# Side-chain swaps in a nanobody against an anti-sigma factor antagonist

How can one binder satisfy a surface where greasy side chains sit beside charged and polar ones? The anti-sigma factor antagonist from a Thermoleophilaceae bacterium posed this problem, with leucines and valines lying among arginines, serines and an aspartate. All structures and outcomes here came from a predictive model, and real binding may differ.

Target sequence: MKLFSVEIAQRDGGIDVALSGEIDLSTIEELQERLKTPLEDDPGLIVLDLREVSFLDSSGLRLILRLNKRQEEGGGRLVLVRGGRRVARVLEVTGTDRQLEQVDDPAEIAAP

Starting nanobody: EVQLVESGGGLVQAGGSLRLSCVASGIIVADDSLAWYRQPPGNERDWVATIKGDKLSYADSVKGRFTVSRDNAKNTLYLQMNSLEPEDTATYYCWDDDSLIWGQGTLVTVSS

Backbone model:
């Protein structure tokens, strides 16, 4: 049984992407496929909600960093809603937490 | 105590090949999600490849030239690098997604 899920919702000027379960090599292709069409619309804001993510490997981290670079180059934003301790540790140990905009509560993210 | 020890780096001409090794202790290489990263001089660490179970993923810049493999009996991860280019010059690091530990790195210099 797969614990992975992706829920994508529209917001004014962007999208909310809520992830659940393990984000790793076994799930990364499905995640990329689900993001393909929403990303074609060049959303100005992407809110990536990691609160329900239980495991994040290097392939998942790479996807997040590529998304961030895409948004920066396009003049937009990527904002992460902080995950649990494990996910936070991944970002800390890899030094990527300094490169990524993060919030504790999605309500902190102002409407566009 | 988890330790990852890289070796096999060195000076090689463009077009040449090298094989890097990462000998692990404190983990079981067959069970973990493992990755190679590289840090070009004066730059940040970039993801190169990830292996978990039978799944592999590679950065676009190395696809077709680099191959990740493992030897479970020796608890060792490998990176076979073929058709090396000067832009492949970097310190190469082994990374374990499960324990969140870096190796100490091995330097690869590709001369033109």
């Amino acid at each position: 049984m797969k614990l992975f899920s992706v829920e994508i919702a529209q917001r004014d000027g962007g999208i909310d992407v809520a992830l659940s379960g393990e984000i790793d090599l076994s799930t990364i292709e499905e995640l990329q496929e689900r993001l393909k069409t929403p990303l074609e619309d060049d959303p100005g804001l992407i809110v990536l909600d990691l609160r329900e993510v239980s495991f994040l490997d290097s392939s998942g981290l790479r996807l997040i960093l590529r998304l961030n670079k895409r948004q920066e180059e396009g003049g937009g934003r990527l904002v992460l809603v902080r995950g649990g301790r494990r996910v936070a540790r991944v970002l800390e140990v890899t030094g990527t937490d300094r490169q990524l905009e993060q919030v504790d509560d999605p309500a902190e993210i102002a409407a566009p | 105590e988890v330790q990852l020890v890289e070796s096999g780096g060195g000076l090689v001409q463009a077009g040449g090949s090298l094989r890097l090794s990462c000998v692990a202790s404190g983990i079981i290489v067959a069970d973990d999600s493992l990755a190679w990263y590289r840090q070009p001089p004066g730059n940040e660490r970039d993801w190169v490849a990830t292996i978990k179970g039978d799944k592999l993923s590679y950065a676009d810049s190395v696809k077709g030239r680099f191959t990740v493999s493992r030897d479970n009996a020796k608890n060792t991860l490998y990176l076979q690098m073929n058709s090396l280019e000067p832009e492949d010059t970097a310190t190469y690091y082994c990374w374990d997604d499960d324990s969140l530990i870096w190796g100490q790195g091995t330097l690869v210099t590709v001369s033109s």

Numbering runs sequentially along each chain, without an antibody scheme. Each candidate was built on the best design so far, the incumbent, and compared with it.

## K55->T and D98->F

The binder's K55, in CDR2, rested on target L25. In CDR3, D98 touched target F55 and hydrogen-bonded through its backbone to target R86. Swapping both was computed to be unfavorable, and the starting design stayed. No reliable pose emerged, so neither swap could be singled out.

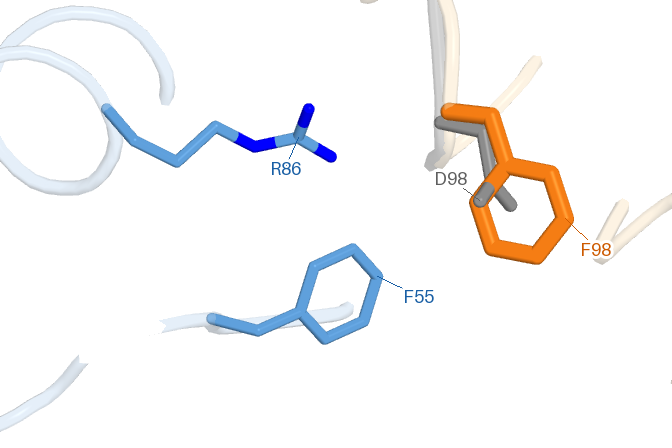
D98->F beside target F55 and R86, with the old side chain gray, the new one orange and target residues blue. Each close-up shows one of several predicted models, with close polar atoms joined by dashes; the text follows the consensus of the predictions, so the two can differ.

## L100->I

L100, in CDR3, lay against R89 and V90 on a target helix. The swap was computed to be highly favorable and became the incumbent. I100 kept both contacts and added target R86 and V93, although binder K52 lost touch with target L25. Isoleucine branches closer to the backbone than leucine, which probably fitted it better among the valines and the nonpolar stems of the arginines.

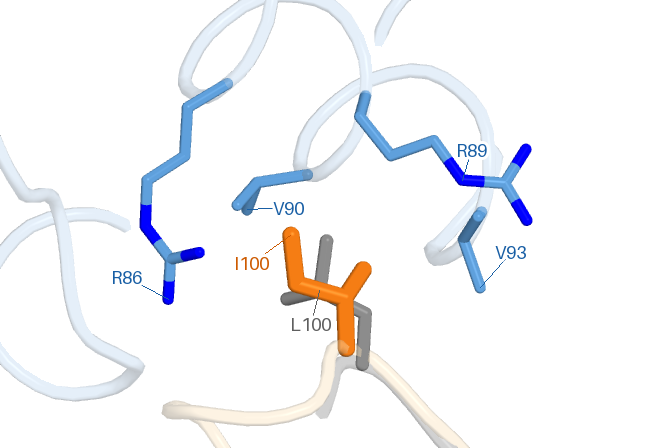
L100->I with target R86, R89, V90 and V93.

## S33->N and I100->F

S33, in CDR1, only grazed target D57, while I100 occupied the helical patch. This candidate was computed to be strongly unfavorable and was dropped. The nanobody docked differently, with F100 against target Q32, L39, L63, R66 and L67, and N33 without a lasting contact. The ring may have fitted the original patch poorly, though it was not tested alone.

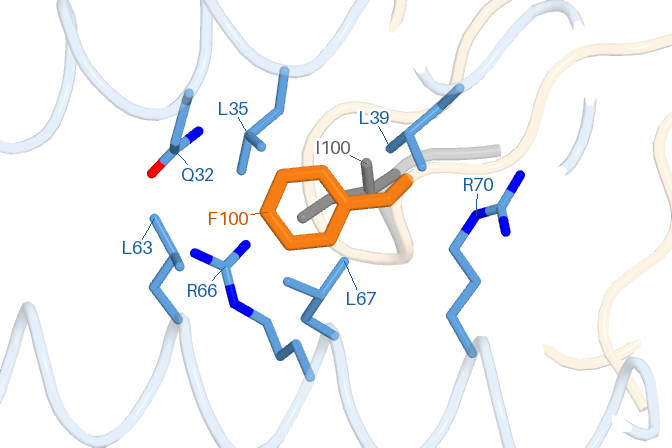
I100->F near target Q32, L39, L63, R66 and L67, with the old binder laid onto the new pose.

## D98->G and I100->L

Binder D98 touched target F55, and I100 spanned target R86, R89, V90 and V93. The incumbent held, as these swaps were computed to be very unfavorable. G98 kept the backbone bond to target R86 but no longer touched F55, and L100 fell short of V93. Given the earlier comparison, returning to leucine probably explained some of the loss.

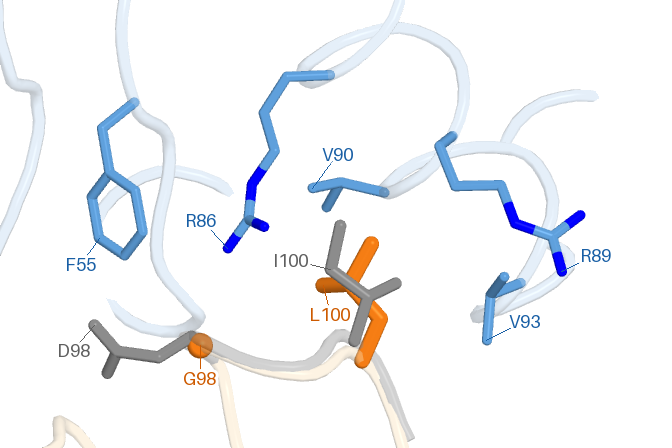
D98->G and I100->L with target F55, R86, R89, V90 and V93.

## I100->R

Arginine replaced the binder isoleucine that nestled among the target's valines and arginines. The swap was computed to be severely unfavorable and was discarded. The model could not place the nanobody reliably, plausibly because a positive charge now faced target R86 and R89.

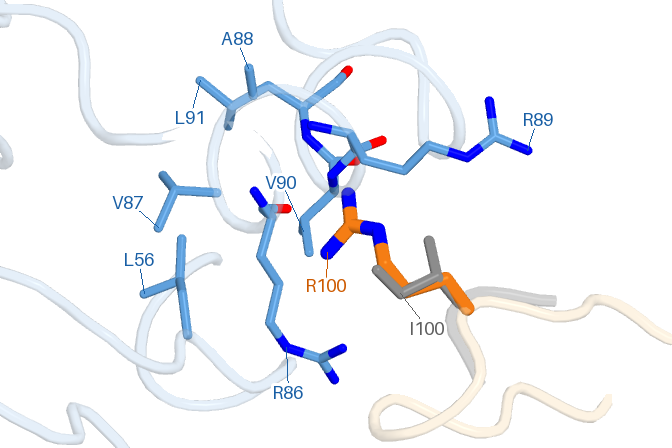
I100->R near target R86, R89 and V90, with the variant laid onto the earlier pose.

## S33->A and A35->G

In CDR1, S33 and A35 merely brushed target D57 and S58, respectively. Trimming both was computed to be heavily unfavorable, leaving the incumbent in place. The binding pose became uncertain. Such faint contacts did not explain this, although glycine may have loosened the nanobody's own structure.

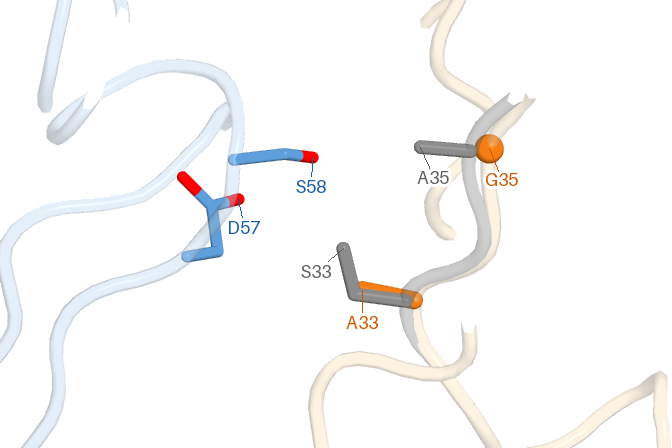
S33->A and A35->G near target D57 and S58, with the variant laid onto the earlier pose.

## D98->N and S99->N

Binder D98 met target F55 and R86, whereas its neighbor S99 had no consistent partner. The pair was computed to be favorable and was carried forward. N98 made the same contacts as the aspartate, and N99 still made no lasting ones. The contacts therefore neither explained the gain nor showed which swap produced it.

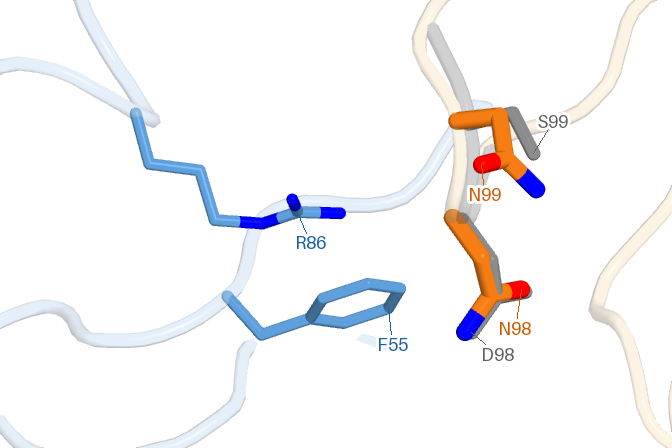
D98->N and S99->N with target F55 and R86.

## I51->V and S57->R

The binder's I51 and S57, both in CDR2, only skimmed target L25. Computed to be favorable, this candidate took over as the incumbent. V51 stayed marginal, but R57 lay along target L25 and I28 and hydrogen-bonded to target Q32. Framework W47 also gained contact with target S58. Arginine's long stem and polar tip probably suited this mixed surface, though the valine's share was not separated.

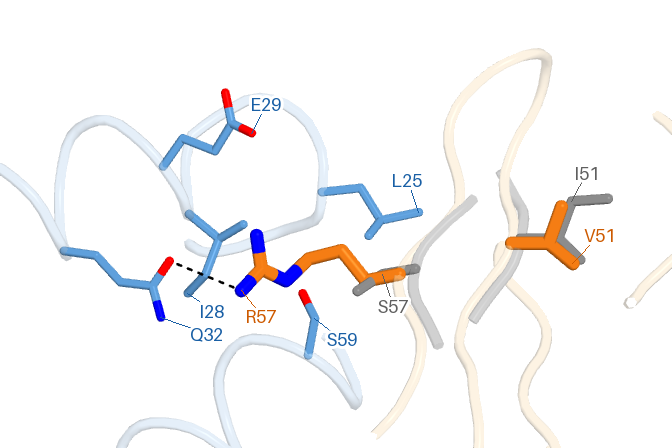
I51->V and S57->R with target L25, I28, E29 and Q32.

## W95->S and N98->Q

In CDR3, W95 covered target V93 and T94, and N98 met target F55 and R86. Changing both was computed to be deeply unfavorable, and neither swap was kept. No dependable pose remained. Losing the broad indole ring was a plausible cause, but the longer glutamine may also have contributed.

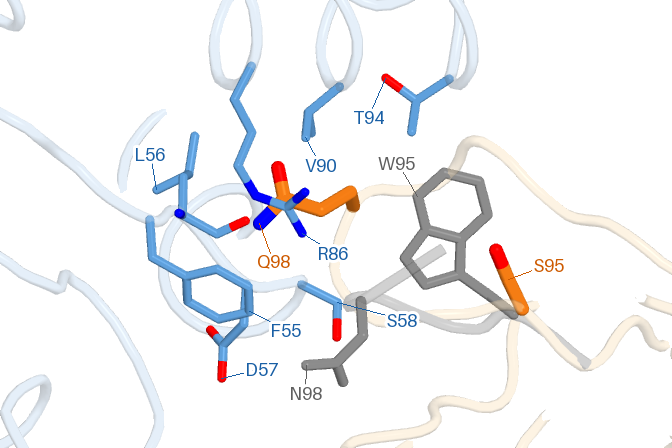
W95->S and N98->Q near target F55, R86, V90 and T94, with the variant laid onto the earlier pose.

## I100->Q

Glutamine took the place of binder I100, which contacted target R86, R89, V90 and V93. The incumbent remained, because the swap was computed to be strongly unfavorable. The nanobody had no well-defined placement. Since even a neutral amide fared poorly, the patch seemed to need nonpolar packing as well as freedom from charge repulsion.

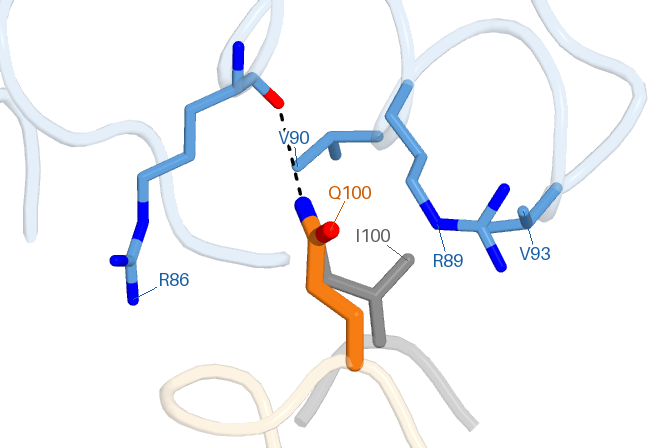
I100->Q with target R86, R89, V90 and V93.

## A35->N and D97->L

Binder A35 lightly touched target S58. D97, in CDR3, hydrogen-bonded to that serine's side chain and backbone, and through its own backbone to target R86, while sitting near the like-charged target D57. The candidate was computed to be very unfavorable and was set aside, with no trustworthy pose. Leucine would remove the repulsion but also the side-chain hydrogen bonds, perhaps a poor trade. Crowding by N35 was another possibility.

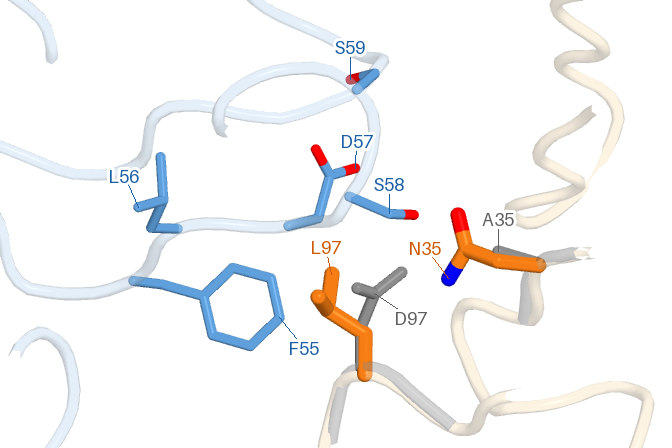
A35->N and D97->L near target D57, S58 and S59, with the variant laid onto the earlier pose.

## K55->R

Binder K55 by now rested on target L25 and S26. The swap was computed to be essentially neutral, so the lysine stayed. R55 touched the same residues, suggesting that either long, basic side chain could serve.

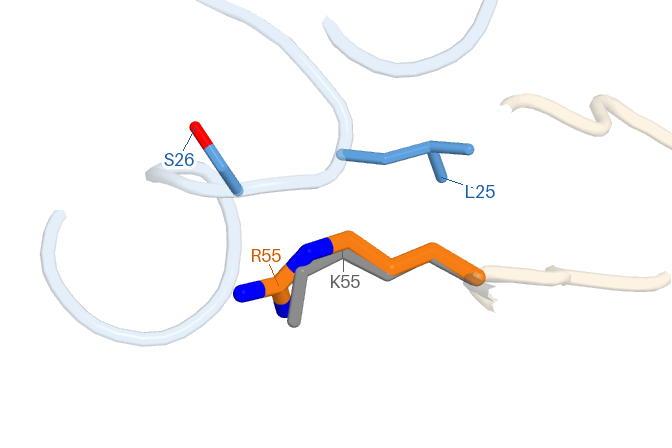
K55->R with target L25 and S26.

## W95->Y

Tyrosine replaced the binder tryptophan lying over target V93 and T94. This was computed to be unfavorable and was not adopted. Y95 only brushed target V90, V93 and T94, although framework W102 gained packing against V93. The smaller ring probably covered the helix less fully.

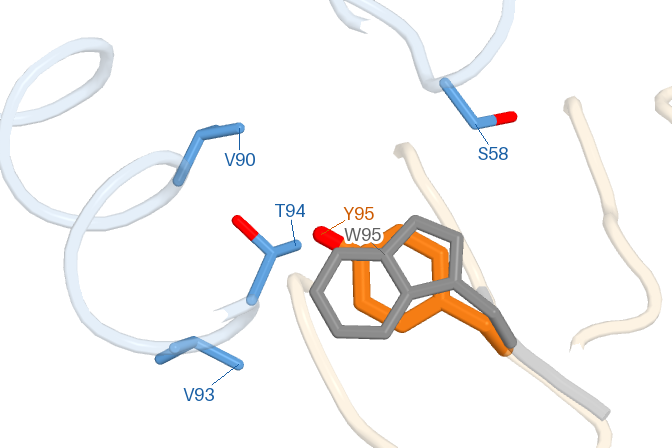
W95->Y with target S58, V90, V93 and T94.

## T50->I

In CDR2, T50 leaned on target L25 and hydrogen-bonded to target S58. The swap was computed to be highly unfavorable, so threonine was retained. I50 touched target L25, D57 and S58 but lacked the hydrogen bond. Binder Y37 and W95 bonded to that serine instead, while W47 lost contact with it. These replacements apparently did not make up for trading a hydroxyl for extra bulk beside polar residues.

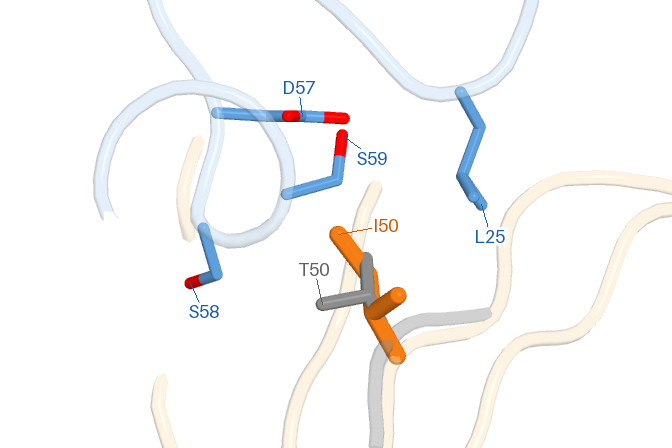
T50->I with target L25, D57, S58 and S59.

## A35->Y and I100->W

Aromatic rings replaced binder A35, at the edge of target S58, and I100, on the helical patch. The combination was computed to be severely unfavorable and was rejected. The model settled on no convincing pose, and either ring might have been too large for its space.

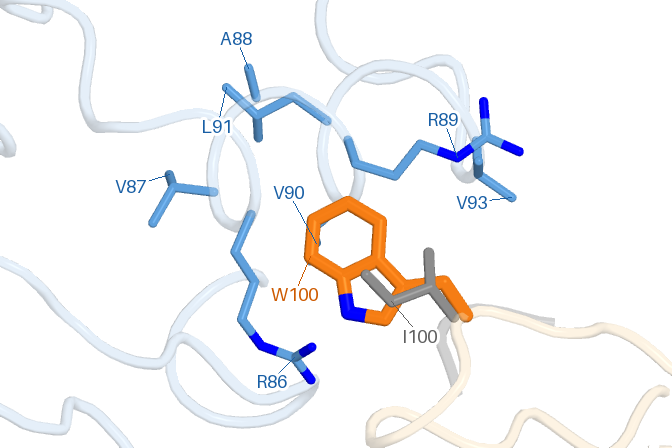
I100->W near target R86, R89, V90 and V93, with the variant laid onto the earlier pose.

## R57->V and I100->Y

Binder R57 reached target L25, I28 and Q32, while I100 bridged target R86, R89, V90 and V93. Together the swaps were computed to be strongly unfavorable, and the incumbent stood. V57 reached only L25. Y100 hydrogen-bonded to target R86 but missed V93. Binder D97 also lost its backbone bond to target R86, and W47 its contact with target S58. The losses at both sites probably outweighed the new bond.

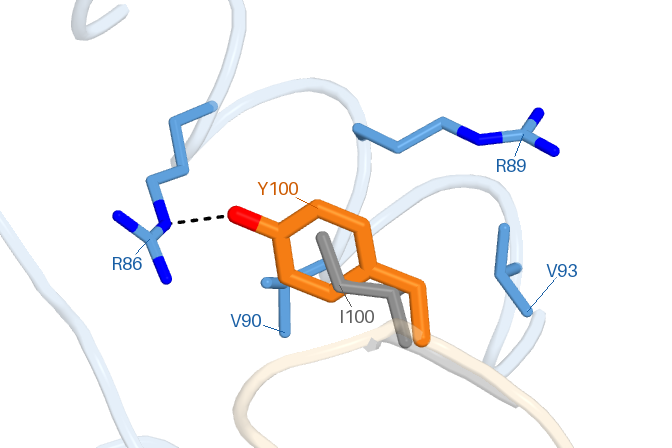
I100->Y with target R86, R89, V90 and V93.

## What this target wants from a binder

The best design carried I51->V, S57->R, D98->N, S99->N and L100->I. It was computed to be far more favorable than the start, with a confidently modelled interface.

Final nanobody: EVQLVESGGGLVQAGGSLRLSCVASGIIVADDSLAWYRQPPGNERDWVATVKGDKLRYADSVKGRFTVSRDNAKNTLYLQMNSLEPEDTATYYCWDDNNIIWGQGTLVTVSS

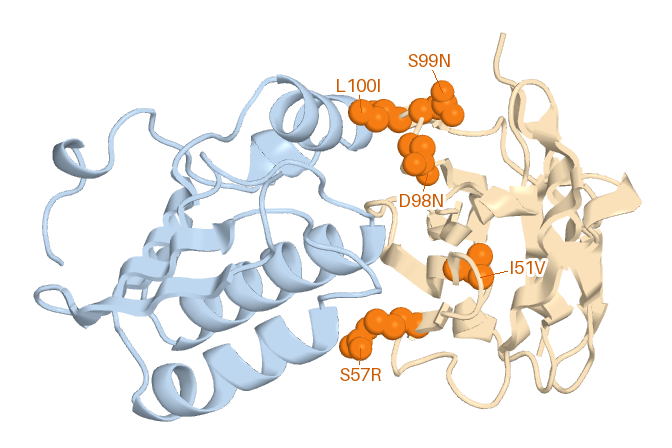
The final complex, with the target pale blue, the binder pale orange and side chains that differ from the start as orange spheres.

The predictions favored nonpolar cover of the target helix bearing V90 and V93: isoleucine at binder position 100 and tryptophan at 95, with framework W102 alongside. Around target S58 they favored hydrogen-bonding side chains, T50 and D97, flanked by Y37 and W47. Near target L25 they favored long side chains with polar tips, lysine or arginine at 55 and arginine at 57. N98 preserved the contacts with target F55 and R86, but its benefit, like that of R57, was seen only in a paired swap.

The predictions argued against leucine, arginine or glutamine at binder position 100, a smaller ring at 95, and isoleucine at 50. Aromatics at 100 and changes to A35 or D97 also fared poorly, though always alongside another swap.